A phenylalanine closes the chain of the target, an IS30 family transposase from an unclassified Spiroplasma, and offers a binder both an aromatic ring to lean on and a backbone to hydrogen-bond with. The design set against this site was a 63-residue minibinder with three helices. Every structure and outcome described here was computed, and none was measured.

Target sequence: MKKIYWEKAKINLINKKKLGAELINCKSIHERNLIIPNIKNIQEFGHLEGDTIVGKDHKSSIITLADIWSKTTIPLKTKNHKAESITQSIIKFISKLIPGTIKTITFDRGKEFSKWKLIEKNCNVKIYFADAGKPCQRGLNENNNGILRRYLPKSTDLSSYKQKDLNSIAFQINSTPRKSLSYKRPIDLIQLF

Starting binder: MPWFDLLSPENQKEADSFIKEYKDISKNKGSKEDLKKIRKKLRKFRKEVEKEIGIETAKWALI

Folding the sequences together gives this model.
């Protein structure tokens, strides 16, 4: 019997357990859909999908939040691609909003989102996770990241961008009519209390 | 906030004050009447900002 094969399989299992432990007790997108049936059709701002785009050095990143209803794109500057920095940037963003403005965020199962419990605790927001290897569950992020990449190409040094620069880009994006919104703009769909 | 920078320094201070008041009421289990009062004040503030910088810009600045 090949001892090396079993050791490689053992190592892969250990790595799976380590990643699973970081997301232990996380709530799935299926749980979100049970609690909020027809989330795409309830016409309510504050149900976000979250992702990141990485810079050419693979160390710098921008957090990309998108609202499921309005398709609003919200890019956030973060210090680096580490979970602590990403979590702090999201907490800072939500902390400057009226409580209840952001209700849920759904992420993929990336390690950069492993500190999700701190977001729930500090912001009174519910965090959910898409199934591993099912990018179709989060098509909003793919589309919005594609739009953002028109302004932030893969060759770009993301570390040079300030939040103010991202704000200007987001304003242009969110003020542009979308075919998927019957040519309304994301800003037209935002409900203010 | 991205849109917060579109406000004058004076309006940024006032917006921060409203957000703080709202959080204090929510954290201390304030009455529904207290929340209604602060929401009314925020709507009035938002309308004044709209006159200053336009409806679209104000909507984004004060999400």
């Amino acid at each position: 019997m090949k001892k090396i094969y079993w050791e490689k399989a053992k190592i892969n299992l250990i790595n799976k357990k380590k990643l699973g432990a970081e997301l232990i007790n996380c709530k799935s997108i299926h749980e979100r859909n049970l609690i909020i049936p027809n989330i795409k059709n309830i016409q309510e701002f504050g149900h976000l999908e979250g992702d990141t785009i990485v810079g050419k050095d693979h160390k710098s990143s921008i957090i990309t939040l998108a609202d499921i209803w309005s398709k609003t794109t919200i890019p956030l500057k973060t210090k680096n691609h580490k979970a602590e920095s990403i979590t702090q940037s999201i907490i800072k963003f939500i902390s400057k909003l009226i409580p209840g403005t952001i209700k849920t965020i759904t992420f993929d199962r990336g390690k950069e989102f492993s500190k999700w419990k701190l977001i729930e605790k500090n912001c009174n927001v519910k965090i959910y996770f898409a199934d591993a290897g099912k990018p179709c569950q989060r098509g909003l992020n793919e589309n919005n990241n594609g739009i953002l990449r028109r302004y932030l190409p893969k060759s770009t040094d993301l570390s040079s961008y300030k939040q103010k620069d991202l704000n200007s880009i987001a304003f242009q994006i969110n003020s542009t009519p979308r075919k998927s919104l019957s040519y309304k703009r994301p800003i037209d769909l935002i409900q203010l209390f | 906030m991205p849109w917060f920078d579109l406000l004058s320094p004076e309006n940024q201070k006032e917006a921060d004050s409203f957000i703080k008041e709202y959080k204090d009421i929510s954290k201390n289990k304030g009455s529904k009447e207290d929340l209604k009062k602060i929401r009314k004040k925020l709507r009035k503030f938002r309308k004044e900002v709209e006159k200053e910088i336009g409806i679209e810009t104000a909507k984004w600045a004060l999400i």

In the starting model, that residue, Phe193, met Arg39, Leu42 and Arg46 of the binder's second helix. The binder's opening loop lay against target Lys96, Leu97 and Asn167, its first helix ran past target Ile98 and Pro99, and its third helix set Trp60 among target Thr72, Phe171, Asn174, Ile187 and Ile190. Each variant was made from the incumbent, the best design so far, and compared with it.

When Glu56 to Lys was made in the third helix, predicted recognition of the target deteriorated. The glutamate had formed a salt bridge with target Arg185, whereas the lysine variant could not be placed reliably. A positive charge facing an arginine probably turned attraction into repulsion, and Glu56 stayed.

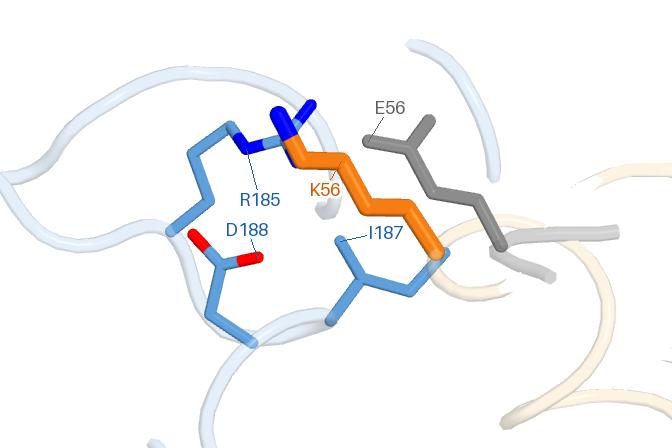
Glu56 to Lys, with the old side chain in gray, the new one in orange and target Arg185, Ile187 and Asp188 in blue. Only one of the repeated predictions is pictured each time, with dashes for its possible hydrogen bonds; the text counts only contacts that most of the models share.

As for Ala61 to Ile, in the closing loop, the binder was predicted to bind worse. The alanine had no steady target contact, and the variant gave no trustworthy pose. A bulky, branched side chain may have crowded the loop, though the contacts did not establish this.

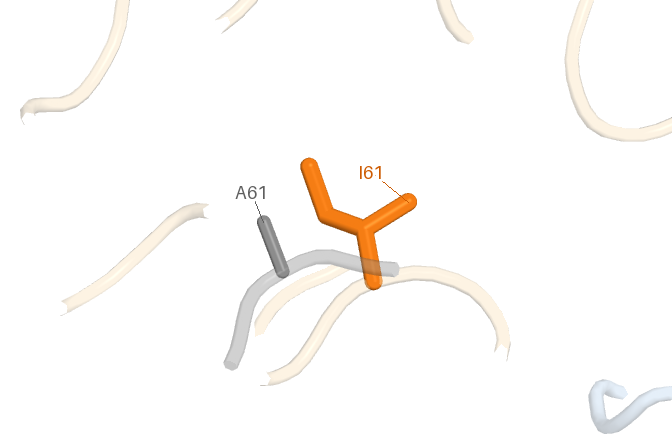
Ala61 to Ile, with no target residue close enough to be drawn.

For the binder carrying Ile55 to Pro, in the third helix, modelled association was favored over the incumbent. Neither residue touched the target consistently, so the contacts offered no explanation. Proline restricts the backbone and may have helped set the local shape. The replacement was carried forward.

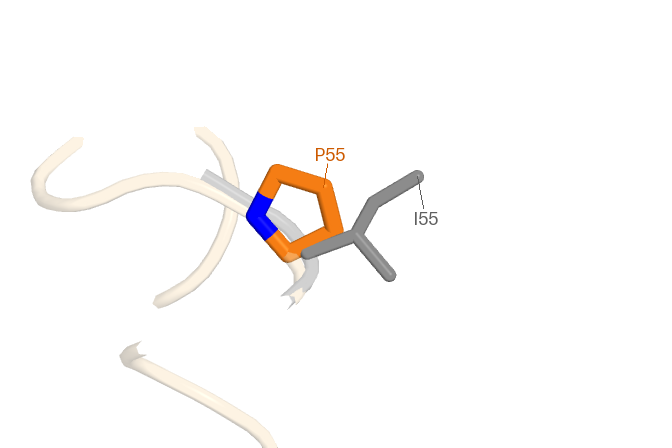
Ile55 to Pro, with no target residue near enough to show.

With Ser26 to Val in the first helix, recognition was expected to continue essentially unaltered. Serine had only grazed target Pro99 and valine rested against it, but binder Arg46 lost its hydrogen bond to the backbone of target Phe193. The two changes may have offset each other, and the incumbent stood.

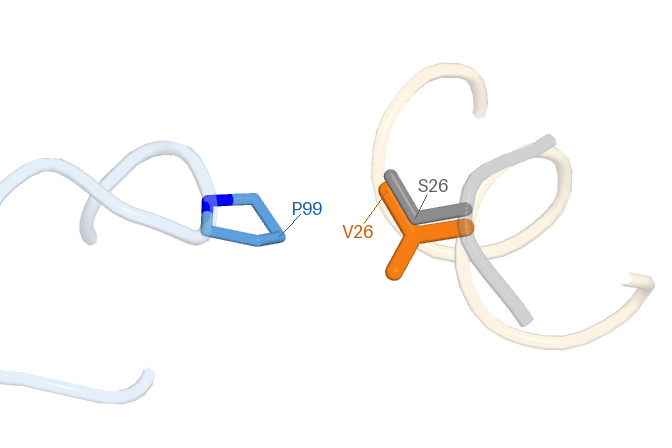
Ser26 to Val beside target Pro99.

As for Ser26 to Val combined with Leu42 to Tyr in the second helix, the binder ended up with better predicted binding. Val26 now had no steady contact, and Tyr42 merely brushed target Ile98, against which leucine had packed, so the contacts did not explain the gain. Since Val26 alone had made little difference, the tyrosine probably mattered, by itself or together with the valine. Both replacements were kept.

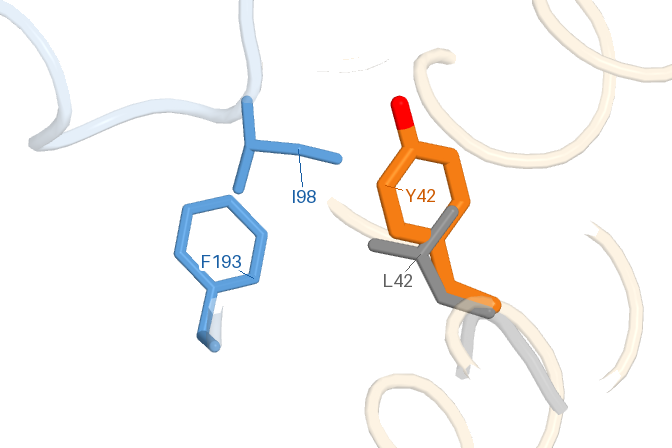
Leu42 to Tyr beside target Ile98 and Phe193.

For the binder carrying Arg43 to Ile in the second helix and Glu56 to Gln, computed association was disfavored relative to the incumbent. Arg43 had leaned on target Phe193, while isoleucine found no lasting partner. Gln56 still lay against target Arg185 and Ile187 and hydrogen-bonded to Asp188, but the salt bridge was gone. Binder Met1, Lys59 and Trp60 also each lost packing, although Trp60 gained target Ala170. Either replacement could have been responsible, and neither was kept.

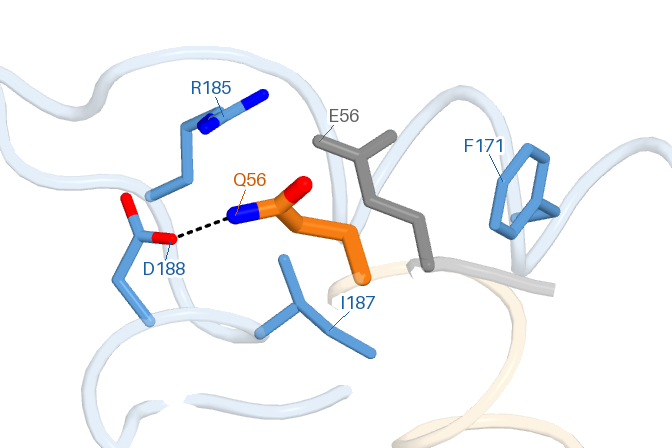
Glu56 to Gln among target Phe171, Arg185, Ile187 and Asp188.

When Trp60 to Phe was made in the third helix, predicted recognition stayed about the same. The smaller ring held on to target Phe171, Asn174 and Ile187 but no longer reached Thr72 or Ile190. An aromatic ring covering part of this largely nonpolar patch seemed sufficient, but with no advantage from the change, Trp60 remained.

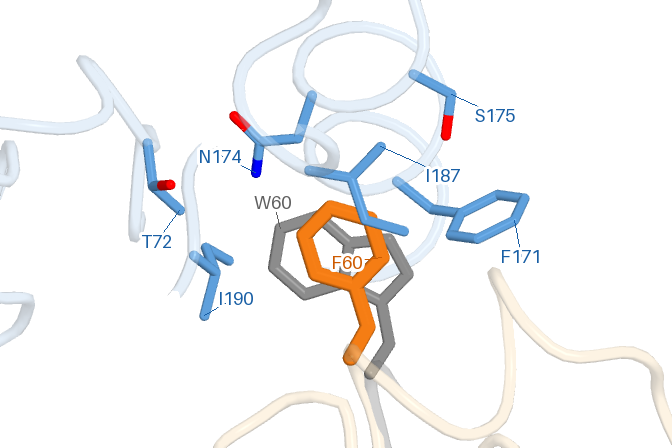
Trp60 to Phe among target Thr72, Phe171, Asn174, Ser175, Ile187 and Ile190.

As for Pro2 to Tyr in the opening loop together with Trp60 to Phe, the binder was expected to bind worse. Phe60 made the same contacts as when tried alone, which pointed to position 2. Proline had rested on target Phe93 while its backbone hydrogen-bonded to Asn167. Tyrosine kept target Phe93 and reached Ile74 but lacked that bond, suggesting that proline's backbone geometry was worth more than a larger ring.

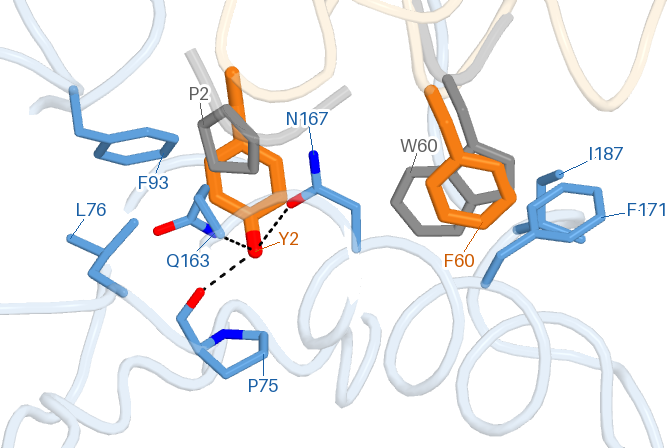
Pro2 to Tyr and Trp60 to Phe with target Pro75, Leu76, Phe93, Gln163, Asn167, Phe171 and Ile187.

For the binder carrying Phe18 to Leu, in the first helix, predicted association was favored over the incumbent. Neither side chain made steady contact with the target, so any benefit was presumably indirect, perhaps through the packing of the binder's own helices. Leu18 joined the incumbent.

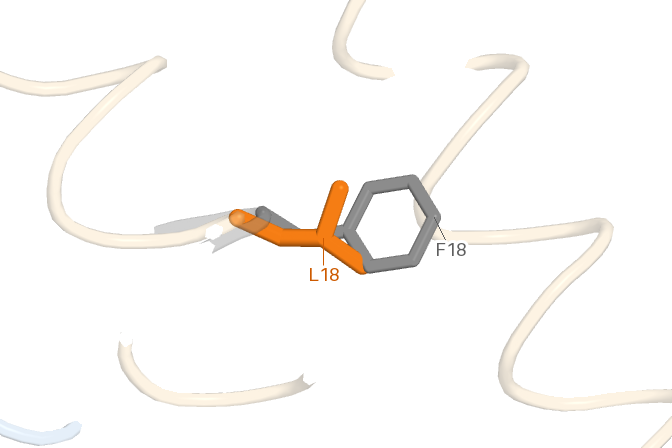
Phe18 to Leu, with no target residue close enough to appear.

With Pro2 to Lys, modelled recognition deteriorated sharply. Proline had sat against target Phe93, and the variant yielded no dependable pose. A flexible, charged side chain was probably a poor substitute for a compact, rigid ring on that aromatic surface.

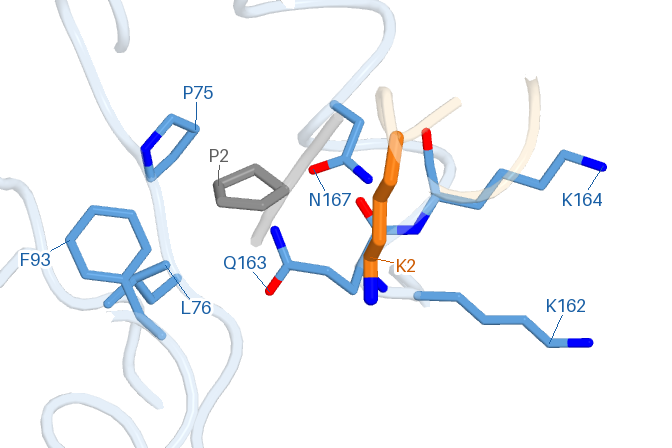
Pro2 to Lys, laid onto the earlier design's pose, with target Pro75, Leu76, Phe93, Lys162, Gln163, Lys164 and Asn167.

As for Glu56 to Met, the binder was predicted to bind about as well as before. Methionine gave up the salt bridge but lay along target Phe171, Ser175, Arg185 and Ile187, while binder Trp3 lost its hold on target Asn167 and Ala170. Broader packing apparently could stand in for the charge pair. The incumbent kept its glutamate.

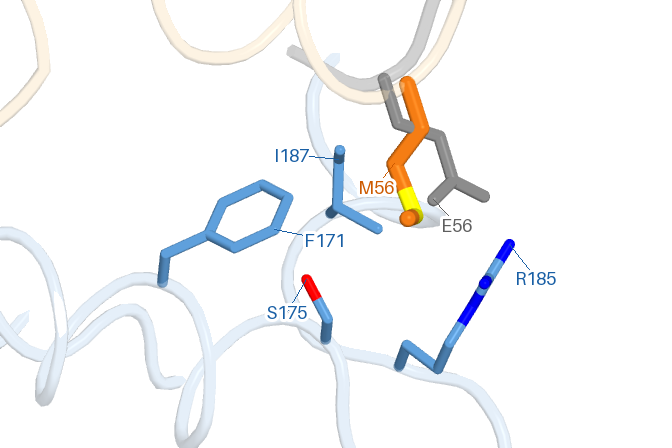
Glu56 to Met among target Phe171, Ser175, Arg185 and Ile187.

For the binder carrying Asp5 to Ile in the opening loop and Arg39 to Pro in the second helix, computed association was strongly disfavored. Asp5 had hydrogen-bonded to target Asn167 and Arg39 had lain against target Phe193, but the variant could not be positioned with confidence. An isoleucine side chain cannot form that bond, and proline within a helix tends to break it, so either could have done the damage.

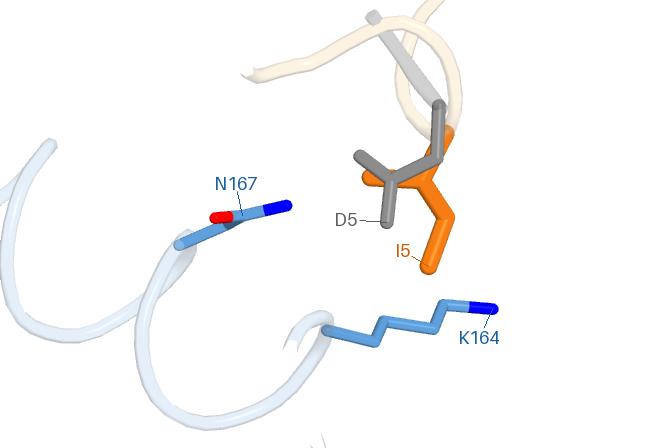
Asp5 to Ile, laid onto the earlier design's pose, with target Lys164 and Asn167.

When Arg39 to Val and Tyr42 to Gln were made together, predicted recognition deteriorated greatly. Both old residues had pressed on target Phe193, with Tyr42 also meeting Ile98, and no reliable pose emerged without them. Shortening one side chain and making the other more polar plausibly left these hydrophobic residues poorly covered, though the two effects could not be separated.

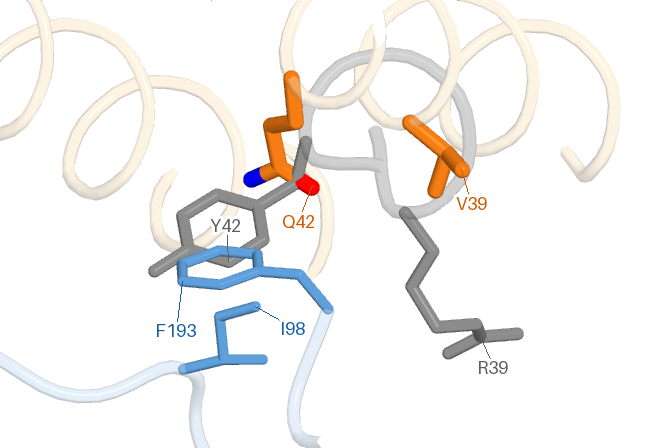
Tyr42 to Gln and Arg39 to Val beside target Ile98 and Phe193.

As for Pro2 to Leu with Phe4 to Leu, both in the opening loop, the binder ended up binding worse in the prediction. Leu2 left target Phe93 and only skimmed Gln163 and Asn167, while Leu4 lost the phenylalanine's faint contact with target Lys96. Binder Trp3, Glu56 and Ile63 lost contacts too, although Tyr22 gained target Phe193. The result fitted a preference for proline at position 2 without isolating it.

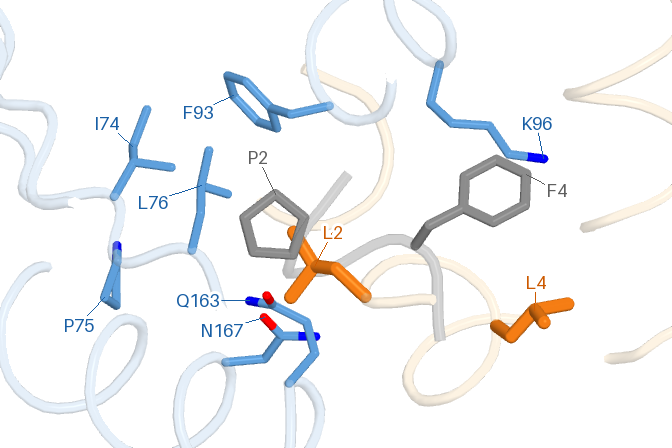
Pro2 to Leu and Phe4 to Leu with target Ile74, Pro75, Leu76, Phe93, Lys96, Gln163 and Asn167.

For the binder carrying Trp60 to Phe, now alongside Leu18, modelled association was on par with the incumbent. The ring again kept target Phe171, Asn174 and Ile187 and let go of Thr72 and Ile190. Elsewhere, binder Ile19 gained target Leu97, and binder Trp3 lost its hydrogen bond to the backbone of target Asn167. Tryptophan was retained.

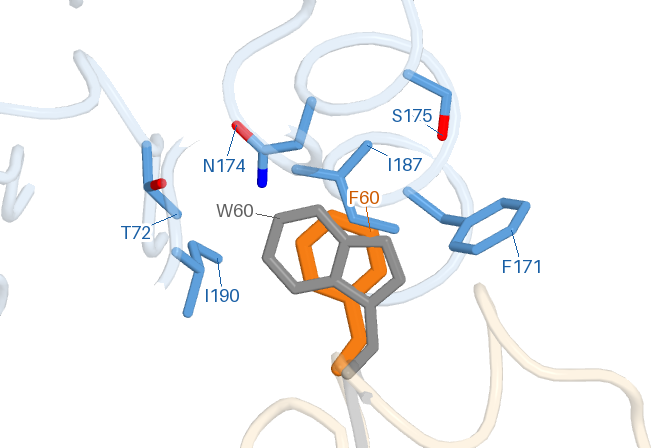
Trp60 to Phe with target Thr72, Phe171, Asn174, Ser175, Ile187 and Ile190.

With Tyr42 to Ile, predicted recognition improved. Tyrosine had touched target Ile98 and Phe193, whereas isoleucine met only Phe193, and the pose shifted. Binder Met1 gained target Ile74 and Ala170, Pro2 gained target Gln163, and Trp3 left target Asn167 and Ala170. A compact hydrophobic side chain may have let the whole binder settle more favorably. Ile42 was carried forward.

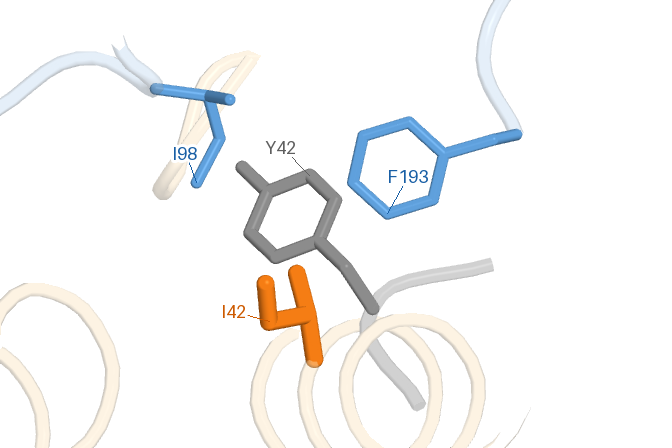
Tyr42 to Ile beside target Ile98 and Phe193.

As for Ala61 to Ile on this incumbent, the binder was computed to bind worse. Where alanine had no steady contact, isoleucine just reached target Leu192, and the pose moved. The first helix gained contacts with target Ser95, Ile98 and Pro99, but binder Asp5 lost its salt bridge to target Lys92, and Glu56 and Lys59 came away from target Phe171 and Leu192. The added bulk seemed to displace the binder for little return, so alanine stayed.

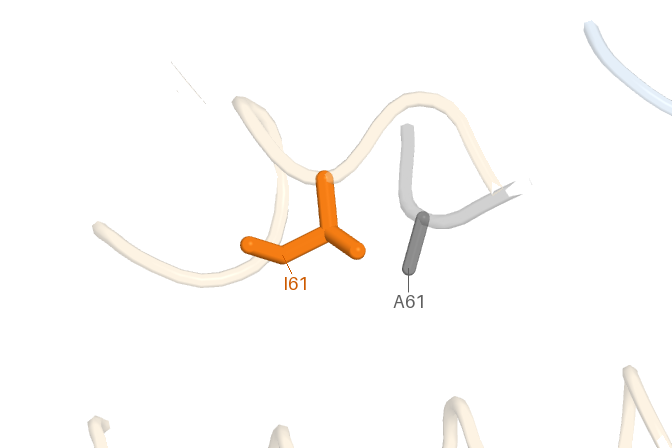
Ala61 to Ile, with the old binder laid onto the new pose and no target residue close enough to be drawn.

For the binder carrying Trp3 to Asp, in the opening loop, predicted association was heavily disfavored relative to the incumbent. Tryptophan had lain against target Lys96, while aspartate, in a shifted pose, only grazed target Gln163, Lys164 and Asn167. Binder Met1 lost target Ile74, Asn167 and Ala170, and new contacts from binder Phe4 and Tyr22 evidently did not compensate. The large ring had probably helped seat the whole loop.

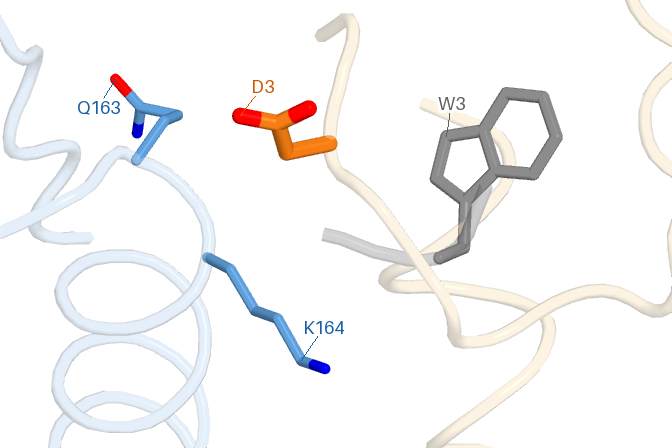
Trp3 to Asp, with the old binder laid onto the new pose, beside target Gln163 and Lys164.

The best design overall was the incumbent established by Tyr42 to Ile. It differed from the start by Phe18 to Leu, Ser26 to Val, Leu42 to Ile and Ile55 to Pro. Its predicted binding was far better than that of the start, and its interface was modelled with confidence.

Final binder: MPWFDLLSPENQKEADSLIKEYKDIVKNKGSKEDLKKIRKKIRKFRKEVEKEIGPETAKWALI

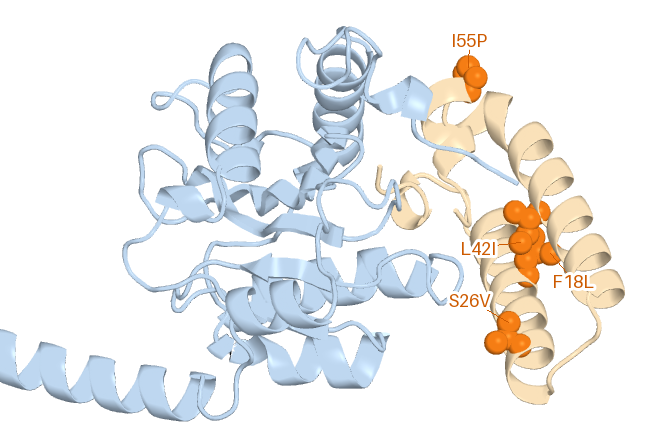
The final complex, with the target in pale blue, the binder in pale orange and the side chains that differ from the start as orange spheres.

Taken together, the predictions favored a binder whose opening loop fitted closely to the target: Met1 against target Ile74 and Ala170, a proline at position 2 on target Leu76 and Phe93 with its backbone bonded to Asn167, and a large aromatic residue at position 3 on target Lys96. Around target Phe193 they favored a hydrophobic residue at position 42, isoleucine being the best tried, flanked by the long side chains of Arg39 and Arg43, although these arginines were only ever replaced alongside another residue. Position 60 accepted tryptophan or phenylalanine, and position 56 glutamate or methionine, both as tested before the pose shifted. The final model also paired binder Asp5 and Asp16 with target Lys92 and Lys96, and tied the backbone of binder Ile63 to target Ile98 and Thr101.

Away from direct contact, the predictions favored Leu18, Pro55 and a small residue at position 61. They disfavored giving up Pro2, an aspartate at position 3, a lysine facing target Arg185, and the paired replacements that removed side chains from around target Phe193.